Student: How does a binder cover a patch of phenylalanines and methionines while also accommodating the arginines and exposed backbone around it? That is the problem posed by this site on the UPF0311 protein KA388_00275, from Pseudomonadota.

The target sequence is: MQTLQSTPLMVLKLNVSFAEMIDIGSTPVGRRRIVPVSGGQFSGARLNGIVRPGGADWVLNRADGVMLVDVRLTLETDDKVLIYLSYQGSFRATPDVMLRFARGERLDDKEYQLRTVARFETGDARYRWLTDMLVVGAGLQRAEGVEYHLFEIL

The starting minibinder, 65 residues long, is: DDDDDDDDDDEEYRELYEKAEEAVKKRAKENGLDADLYLFFMDFVIDYFVNELGMSPLEVLKKIL

This is the structural model for those sequences.
Amino acid sequence: MQTLQSTPLMVLKLNVSFAEMIDIGSTPVGRRRIVPVSGGQFSGARLNGIVRPGGADWVLNRADGVMLVDVRLTLETDDKVLIYLSYQGSFRATPDVMLRFARGERLDDKEYQLRTVARFETGDARYRWLTDMLVVGAGLQRAEGVEYHLFEIL
Amino acid sequence: DDDDDDDDDDEEYRELYEKAEEAVKKRAKENGLDADLYLFFMDFVIDYFVNELGMSPLEVLKKIL
Repeated sequence: MQTLQSTPLMVLKLNVSFAEMIDIGSTPVGRRRIVPVSGGQFSGARLNGIVRPGGADWVLNRADGVMLVDVRLTLETDDKVLIYLSYQGSFRATPDVMLRFARGERLDDKEYQLRTVARFETGDARYRWLTDMLVVGAGLQRAEGVEYHLFEIL
Repeated sequence: DDDDDDDDDDEEYRELYEKAEEAVKKRAKENGLDADLYLFFMDFVIDYFVNELGMSPLEVLKKIL
């Protein structure tokens, strides 16, 4: 069986506005909550810049208990190129870990999995190489928000 | 007209939820964490334990306390 190789693409740090969250409530597809992203930054060997305001995470607590993330952002590179980033994923942990997290306890990064798939779009030739790339990510909880490590699938 | 049985259960849940909410806020702040993030996650955990694991809502809240 073949395996896929990956290489680091960038680290994405988001400033999330939970206080401004919009709670749609329970729907036939689950509980929908929309969490605005007020800013952030990204860094990597070929990608550096800031996250512009106006994005959000369209979070879904699915009826079977899975938390899904669904994020759309505008990135602005240090050389002023605008990039659209869209990613989706899920949060997974054992029931014990979920309970400890709910109580306000700090978790080890290895105790949970927030895994995502991402796509990029841009109209600028300097970054067009992103648009055909397959990208996966690992999300890590931090005191100031969520930190995503994105990887190019080779 | 007389649905008092349902009202008692709802009131107990609401009271315990508010206590859990206060406890989670306090712990998050003591740990230097964003209290609103942890309240957001508390609701997810309640939904998960009730809907996926079939636990009583009151038992879940007691475990969070």

Tutor: The binder lays its second helix across the patch, with its first and third helices at one edge. All structures and binding effects here are computed estimates that only experiments could confirm. Each step is compared with the incumbent, the best design so far.

Student: Binder Leu37, in the second helix, rests on target Phe18. How does L37F change binding?

Tutor: It boosts predicted binding and is kept. Phe37 still meets target Phe18 and also reaches Phe101 and Val146, so the larger ring probably bridges nonpolar surfaces that leucine cannot span.

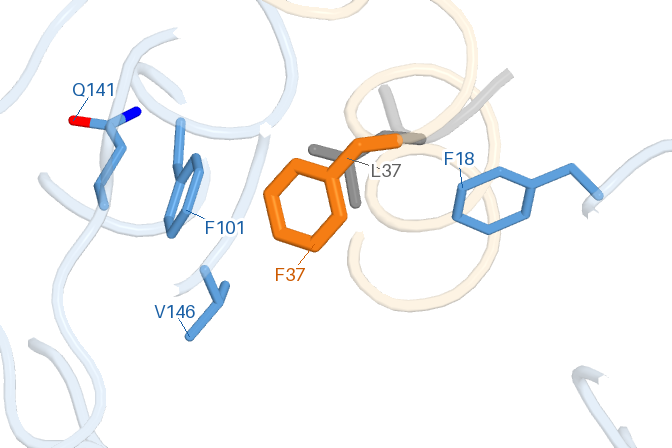
L37F beside target Phe18, Phe101, Gln141 and Val146, with the old side chain gray, the new one orange and target residues blue. Throughout, dashed lines are the polar contacts of just the one model drawn; the discussion ignores those that don't recur across predictions.

Student: Next door, binder Asp36 also lies against target Phe18. True or false: D36A changes binding very little.

Tutor: False; predicted binding improves, and Ala36 joins the incumbent. It touches the same target residue, so the likely benefit is removing a carboxylate, which prefers water, from beside a nonpolar ring.

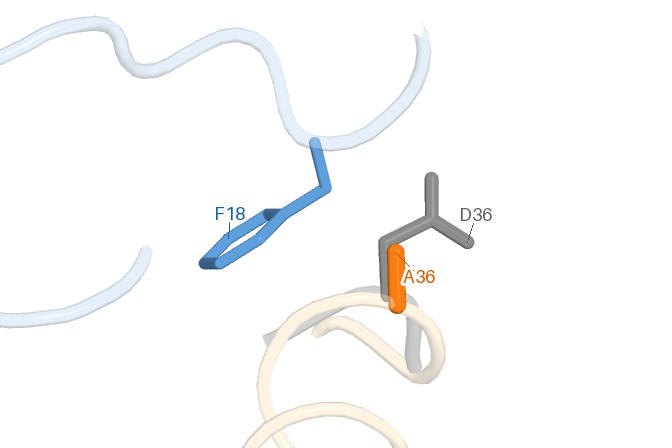
D36A beside target Phe18.

Student: Binder Leu33, in the loop between the first two helices, leans on target Arg106. Does L33Q sacrifice binding strength?

Tutor: Yes, predicted strength is sacrificed, so the incumbent stands. Gln33 only grazes target Gly104, Arg106 and Ala143, and binder Phe44 loses contact with target Val66. In this setting, glutamine seems to give up packing without earning a hydrogen bond.

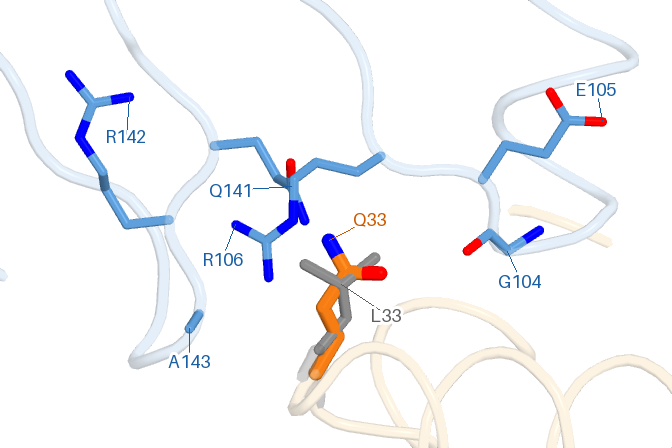
L33Q beside target Gly104, Glu105, Arg106, Gln141, Arg142 and Ala143.

Student: Binder Phe41, midway along the second helix, nestles among target Met67, Phe91 and Phe101. Does F41M help or hurt?

Tutor: It hurts predicted binding and is not adopted. Met41 meets the same partners, although binder Phe44 again parts from target Val66. A flexible chain may fill this space less well than a ring in the present design.

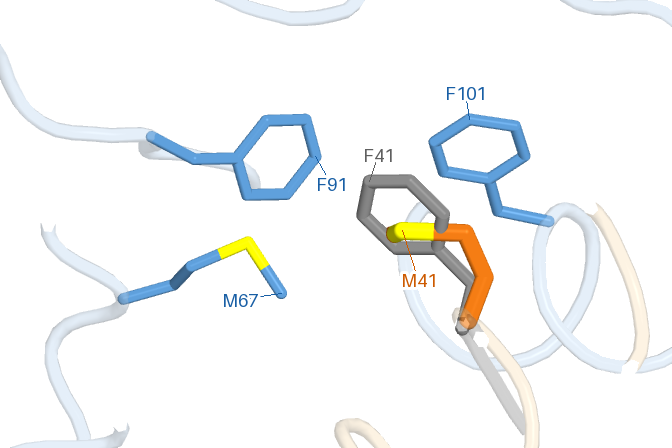
F41M beside target Met67, Phe91 and Phe101.

Student: D3E/D5E/F41M replaces that same Phe41 along with two aspartates in the binder's N-terminal tail, which have no steady hold on the target. Does it bind more tightly or more loosely?

Tutor: More loosely, by prediction, so nothing carries forward. Neither glutamate settles on the target. Met41 keeps the ring's partners, binder Ala36 gains target Ala19, and binder Phe44 loses target Val66. The result resembles F41M alone, suggesting that the tail substitutions offer no rescue.

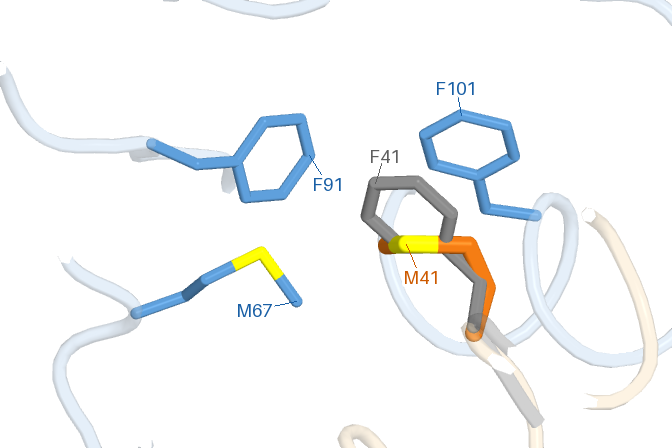
F41M, from D3E/D5E/F41M, beside target Met67, Phe91 and Phe101.

Student: Binder Arg27, in the first helix, lies along target Arg103 and hydrogen-bonds to its backbone, bringing two positive charges close. How does R27E change binding?

Tutor: It erodes predicted binding, and Arg27 stays. Glu27 touches target Gly104 but loses both the packing and the hydrogen bond at Arg103. Those interactions apparently outweigh any relief from charge repulsion.

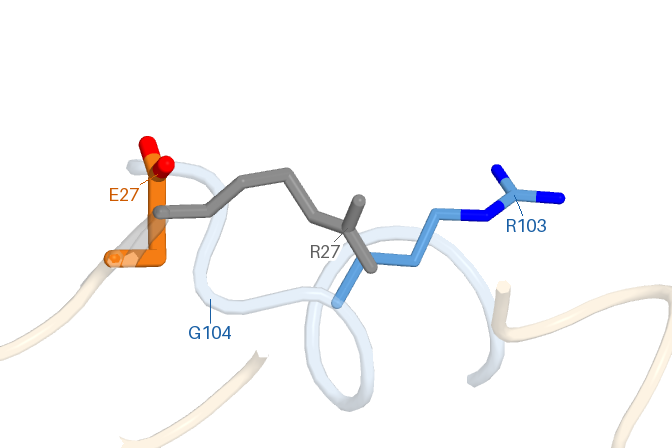
R27E beside target Arg103 and Gly104.

Student: Binder Val24, a turn earlier, also touches target Arg103. True or false: V24W changes binding very little.

Tutor: False; predicted binding deteriorates sharply, so Val24 stays. Trp24 contacts target Ala102 and Arg103 and hydrogen-bonds to the Ala102 backbone, but binder Ile64 loses its backbone hydrogen bond to target Arg103. The bulky indole may disturb how the first and third helices sit at this edge.

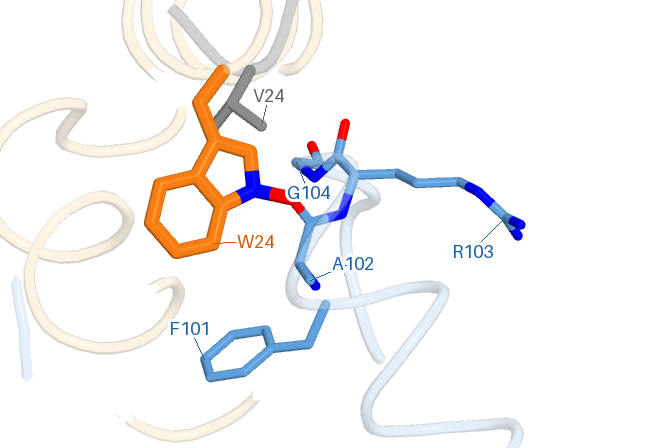
V24W beside target Phe101, Ala102, Arg103 and Gly104.

Student: Binder Tyr38, in the second helix, contacts target Phe101, Gly104 and Gln141, with a hydrogen bond to the last. Does Y38A sacrifice binding strength?

Tutor: No, predicted strength improves, and Ala38 is kept. It only brushes target Ala102 and Gly104, while binder Leu33 now reaches target Gln141. The contacts do not readily explain the gain, though tyrosine may crowd its neighbours.

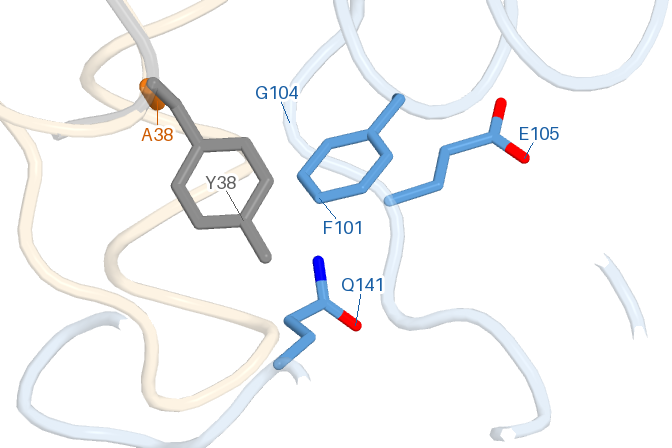
Y38A beside target Phe101, Gly104, Glu105 and Gln141.

Student: Binder Leu53, at the end of the second helix, sits on target Pro95. Does L53F help or hurt?

Tutor: It helps predicted binding and carries forward. Phe53 stays on target Pro95, plausibly because aromatic faces pair well with proline rings. Packing also shifts along the helix: for example, binder Phe41 gains target Met98, while binder Phe37 loses target Val146. The benefit may therefore extend beyond one contact.

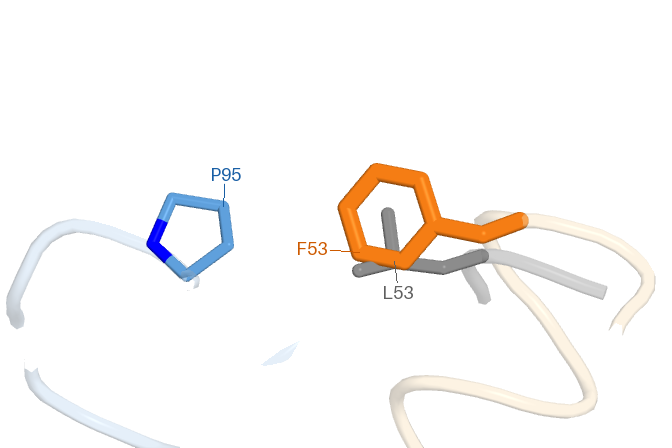
L53F beside target Pro95.

Student: N31S/F49W/K63L spans all three binder helices. Asn31 hydrogen-bonds with target Gly104 and Arg106, and Phe49 rests on target Pro95. Lys63 touches target Leu99 and makes a backbone hydrogen bond to target Arg103. Is binding tighter or looser?

Tutor: Looser in the prediction, so the incumbent stands. Ser31 keeps the bond to target Gly104 but merely touches Arg106, Trp49 adds target Leu99, and Leu63 retains lysine's contacts. The lost hydrogen bond could matter, but no single substitution can be blamed.

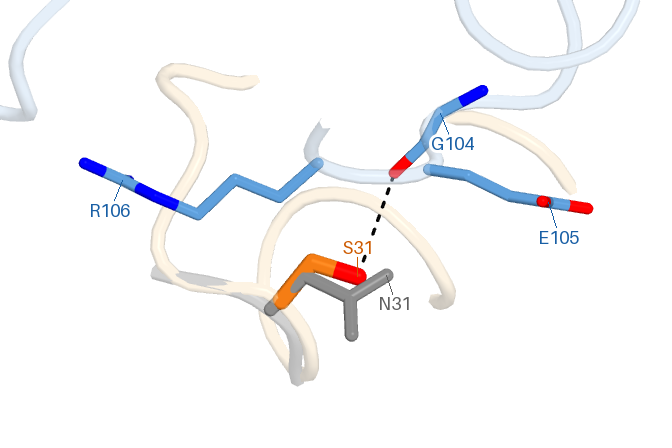
N31S, from N31S/F49W/K63L, beside target Gly104, Glu105 and Arg106.

Student: Binder Phe41 now touches target Met67, Phe91, Met98 and Phe101. How does F41W change binding?

Tutor: It leaves predicted binding about as it is, and the incumbent is unchanged. Trp41 has the same partners, so there seems to be room for a larger ring but no reward. Binder Phe44 loses target Val66 here too, which makes that loss a weak explanation for earlier setbacks.

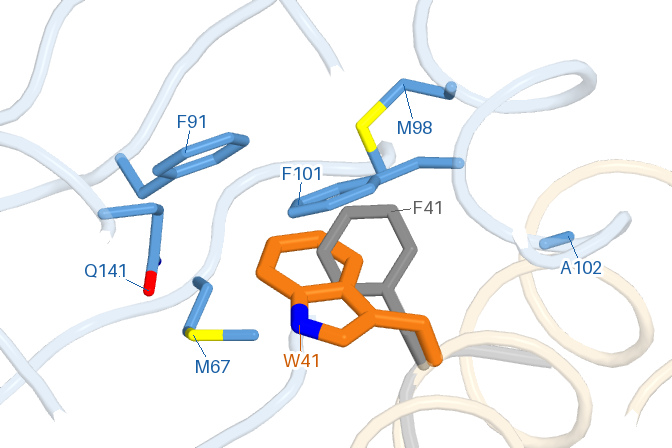
F41W beside target Met67, Phe91, Met98, Phe101, Ala102 and Gln141.

Student: In the current binder, Leu33 lies against target Gly104 and Arg106. True or false: L33Q changes binding very little.

Tutor: True, as computed, and it is not adopted. Gln33 rests on target Arg106, while binder Asn31 loses its backbone hydrogen bond to that residue. The earlier penalty is gone, suggesting that Ala38, Phe53 or both alter what this loop tolerates.

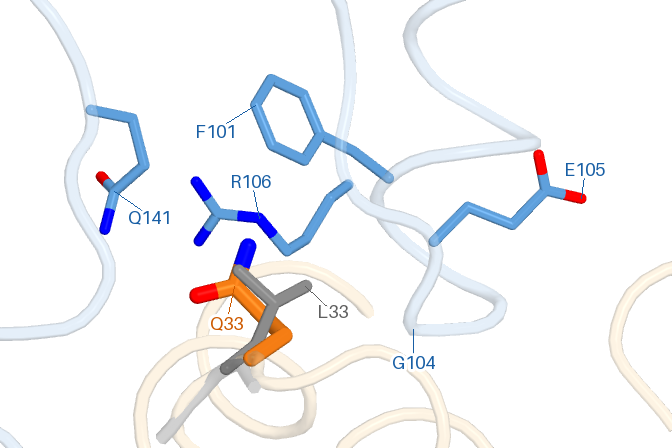
L33Q beside target Phe101, Gly104, Glu105, Arg106 and Gln141.

Student: Binder Asp47, in the second helix, forms a salt bridge with target Arg31. Does D47E sacrifice binding strength?

Tutor: No, predicted strength is preserved, though the incumbent keeps its place. Glu47 retains the salt bridge and also lies against target Arg31. Either acid seems able to reach this flexible partner.

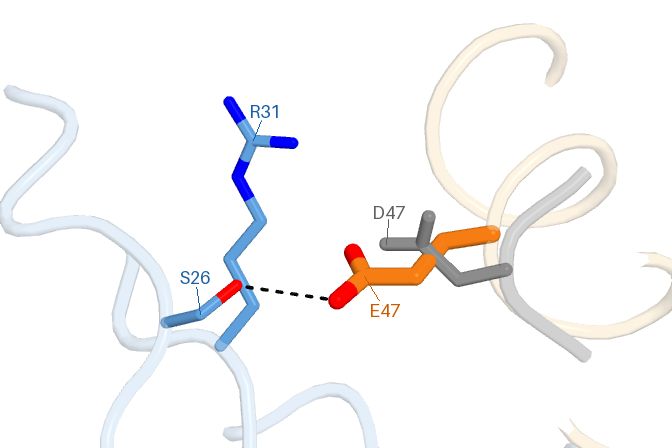
D47E beside target Ser26 and Arg31.

Student: In the third helix, binder Lys63 touches target Leu99, and its backbone hydrogen-bonds to target Arg103. Does K63E help or hurt?

Tutor: Neither, by prediction, so Lys63 stays. Glu63 keeps those contacts and adds a salt bridge to target Arg103, whose charge is no longer close to binder Arg27. However, binder Ile64 loses its backbone bond to Arg103, so gains and losses may cancel.

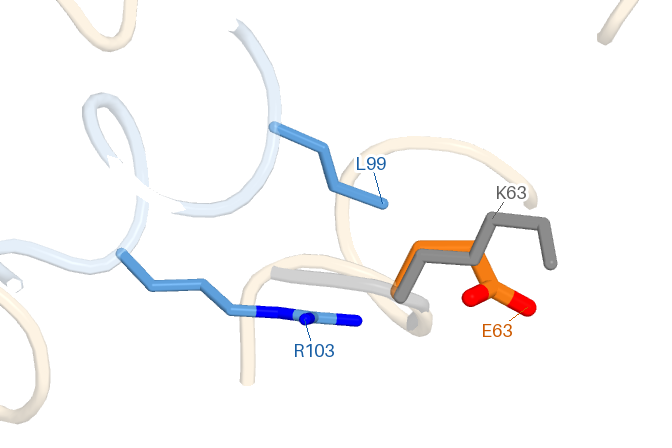
K63E beside target Leu99 and Arg103.

Student: F41I/F49I/F53M replaces three rings on the binder's second helix. Phe41 contacts target Met67, Phe91, Met98 and Phe101, while the other two share target Pro95. Is binding tighter or looser?

Tutor: It is predicted to be far looser, and all three are discarded. Ile41 retains only target Phe101. Ile49 and Met53 still touch target Pro95, and Ile49 also meets target Leu99. Short, branched isoleucine may leave a gap at position 41, but this step cannot separate that from the loss of the other rings.

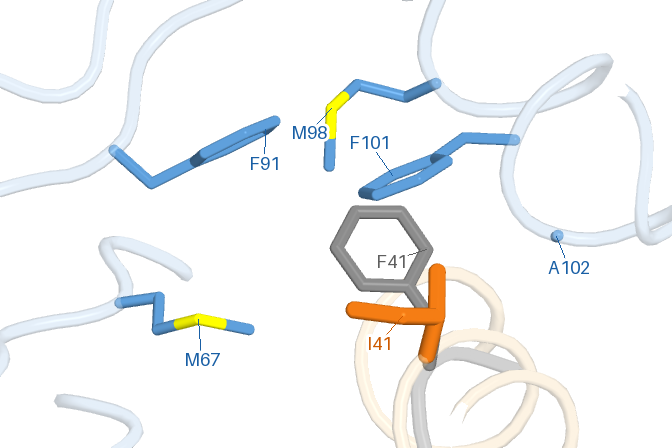
F41I, from F41I/F49I/F53M, beside target Met67, Phe91, Met98, Phe101 and Ala102.

Student: Binder Leu33 touches target Gly104 and Arg106, binder Phe41 sits in that same nonpolar cluster, and binder Asp47 pairs with target Arg31. How does L33Q/F41M/D47E change binding?

Tutor: It boosts predicted binding, and all three enter the incumbent. Gln33 keeps leucine's partners and hydrogen-bonds to target Gln141 and the Glu105 backbone. Met41 touches only target Met98 and Phe101. Glu47 keeps the salt bridge and adds a hydrogen bond to target Ser26.

None of these substitutions improves the prediction singly, although F41M appears alone only in an earlier incumbent. Together they may let the binder settle where the new hydrogen bonds can form, so the credit belongs to the combination.

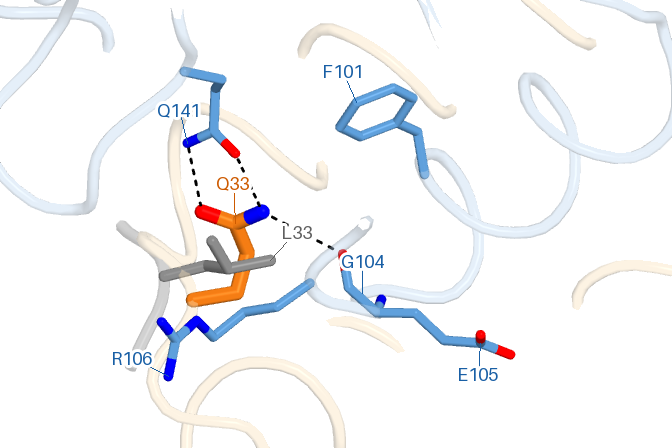
L33Q, from L33Q/F41M/D47E, beside target Phe101, Gly104, Glu105, Arg106 and Gln141.

Student: Binder Val24 now meets target Ala102 and Arg103; binder Phe37 meets target Phe18, Phe101 and Gln141; and binder Phe49 meets target Pro95 and Leu99. True or false: V24M/F37D/F49G changes binding very little.

Tutor: False; predicted binding deteriorates greatly, and the incumbent stands. The binder cannot be placed reliably, so there are no new contacts to interpret. A charge facing aromatic rings and a helix-weakening glycine are both plausible liabilities, but neither is isolated.

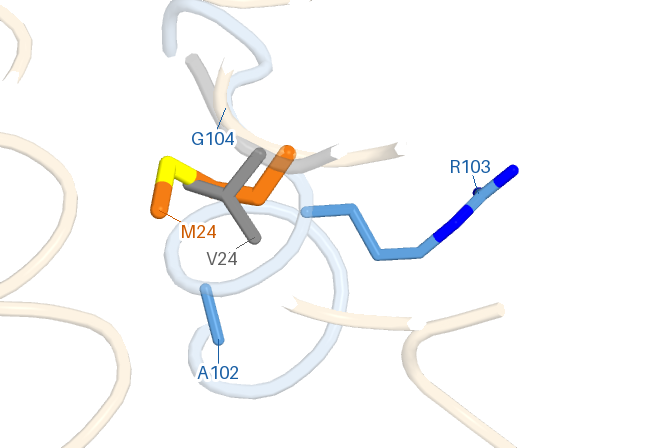
V24M, from V24M/F37D/F49G, with target Ala102, Arg103 and Gly104.

Student: Binder Asn31 hydrogen-bonds to the backbone of target Gly104, and binder Met41 touches target Met98 and Phe101. Binder Phe44, in the second helix, lies against target Asn61, Gly65, Met67 and Met98. Does N31E/M41W/F44H sacrifice binding strength?

Tutor: Yes, a great deal of predicted strength, so none is kept. Glu31 touches target Arg106 but loses the Gly104 bond, and binder Gln33 loses its bond to target Gln141. Trp41 adds target Met67 and Phe91. His44 hydrogen-bonds to the backbone of target Gly65 but leaves both methionines. Since tryptophan is tolerated at 41 in an earlier incumbent, the other two substitutions are likelier culprits, though context could change that.

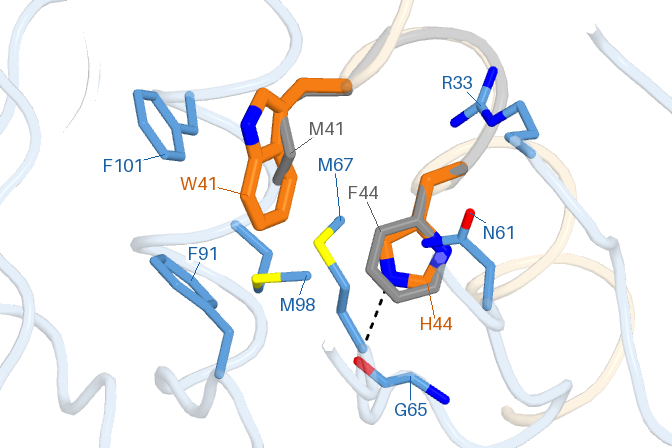
F44H and M41W, from N31E/M41W/F44H, beside target Arg33, Asn61, Gly65, Met67, Phe91, Met98 and Phe101.

Student: Which design is best overall?

Tutor: The one carrying L33Q/D36A/L37F/Y38A/F41M/D47E/L53F. It is predicted to bind far better than the start, with a confidently modelled interface.

Its sequence is: DDDDDDDDDDEEYRELYEKAEEAVKKRAKENGQDAAFALFMMDFVIEYFVNEFGMSPLEVLKKIL

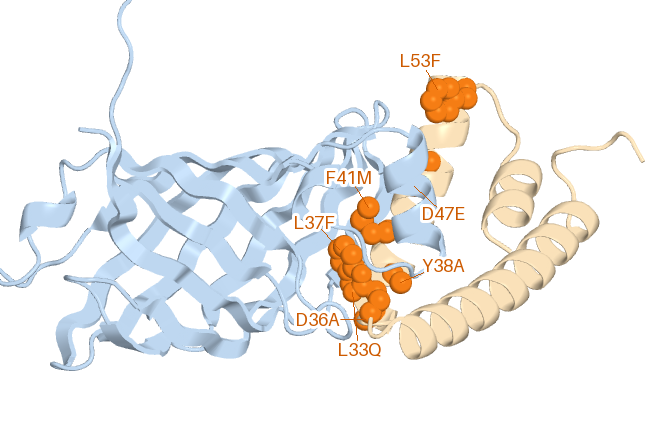
The whole final complex, with the target pale blue, the binder pale orange and side chains that differ from the start as orange spheres.

Student: What does this target want from a binder?

Tutor: The predictions favor a largely aromatic face on the second helix. Binder Phe37 bridges target Phe18 and Phe101, binder Phe40 and Phe44 cover the target's methionines, and binder Tyr48, Phe49 and Phe53 gather around target Pro95. Small alanines suit binder positions 36 and 38. Position 41 takes a sizeable nonpolar side chain: phenylalanine, tryptophan, or methionine when accompanied by Gln33 and Glu47.

Around that face, they favor acids at binder positions 43 and 47, paired with target Arg33 and Arg31 respectively. Binder Arg27, Asn31 and Gln33 supply hydrogen bonds to the target backbone from Arg103 to Glu105.

They disfavor tryptophan at binder position 24 and charge reversal at 27. On the less direct evidence of combined substitutions, they also disfavor stripping several rings from the second helix or putting polar residues at 37 and 44.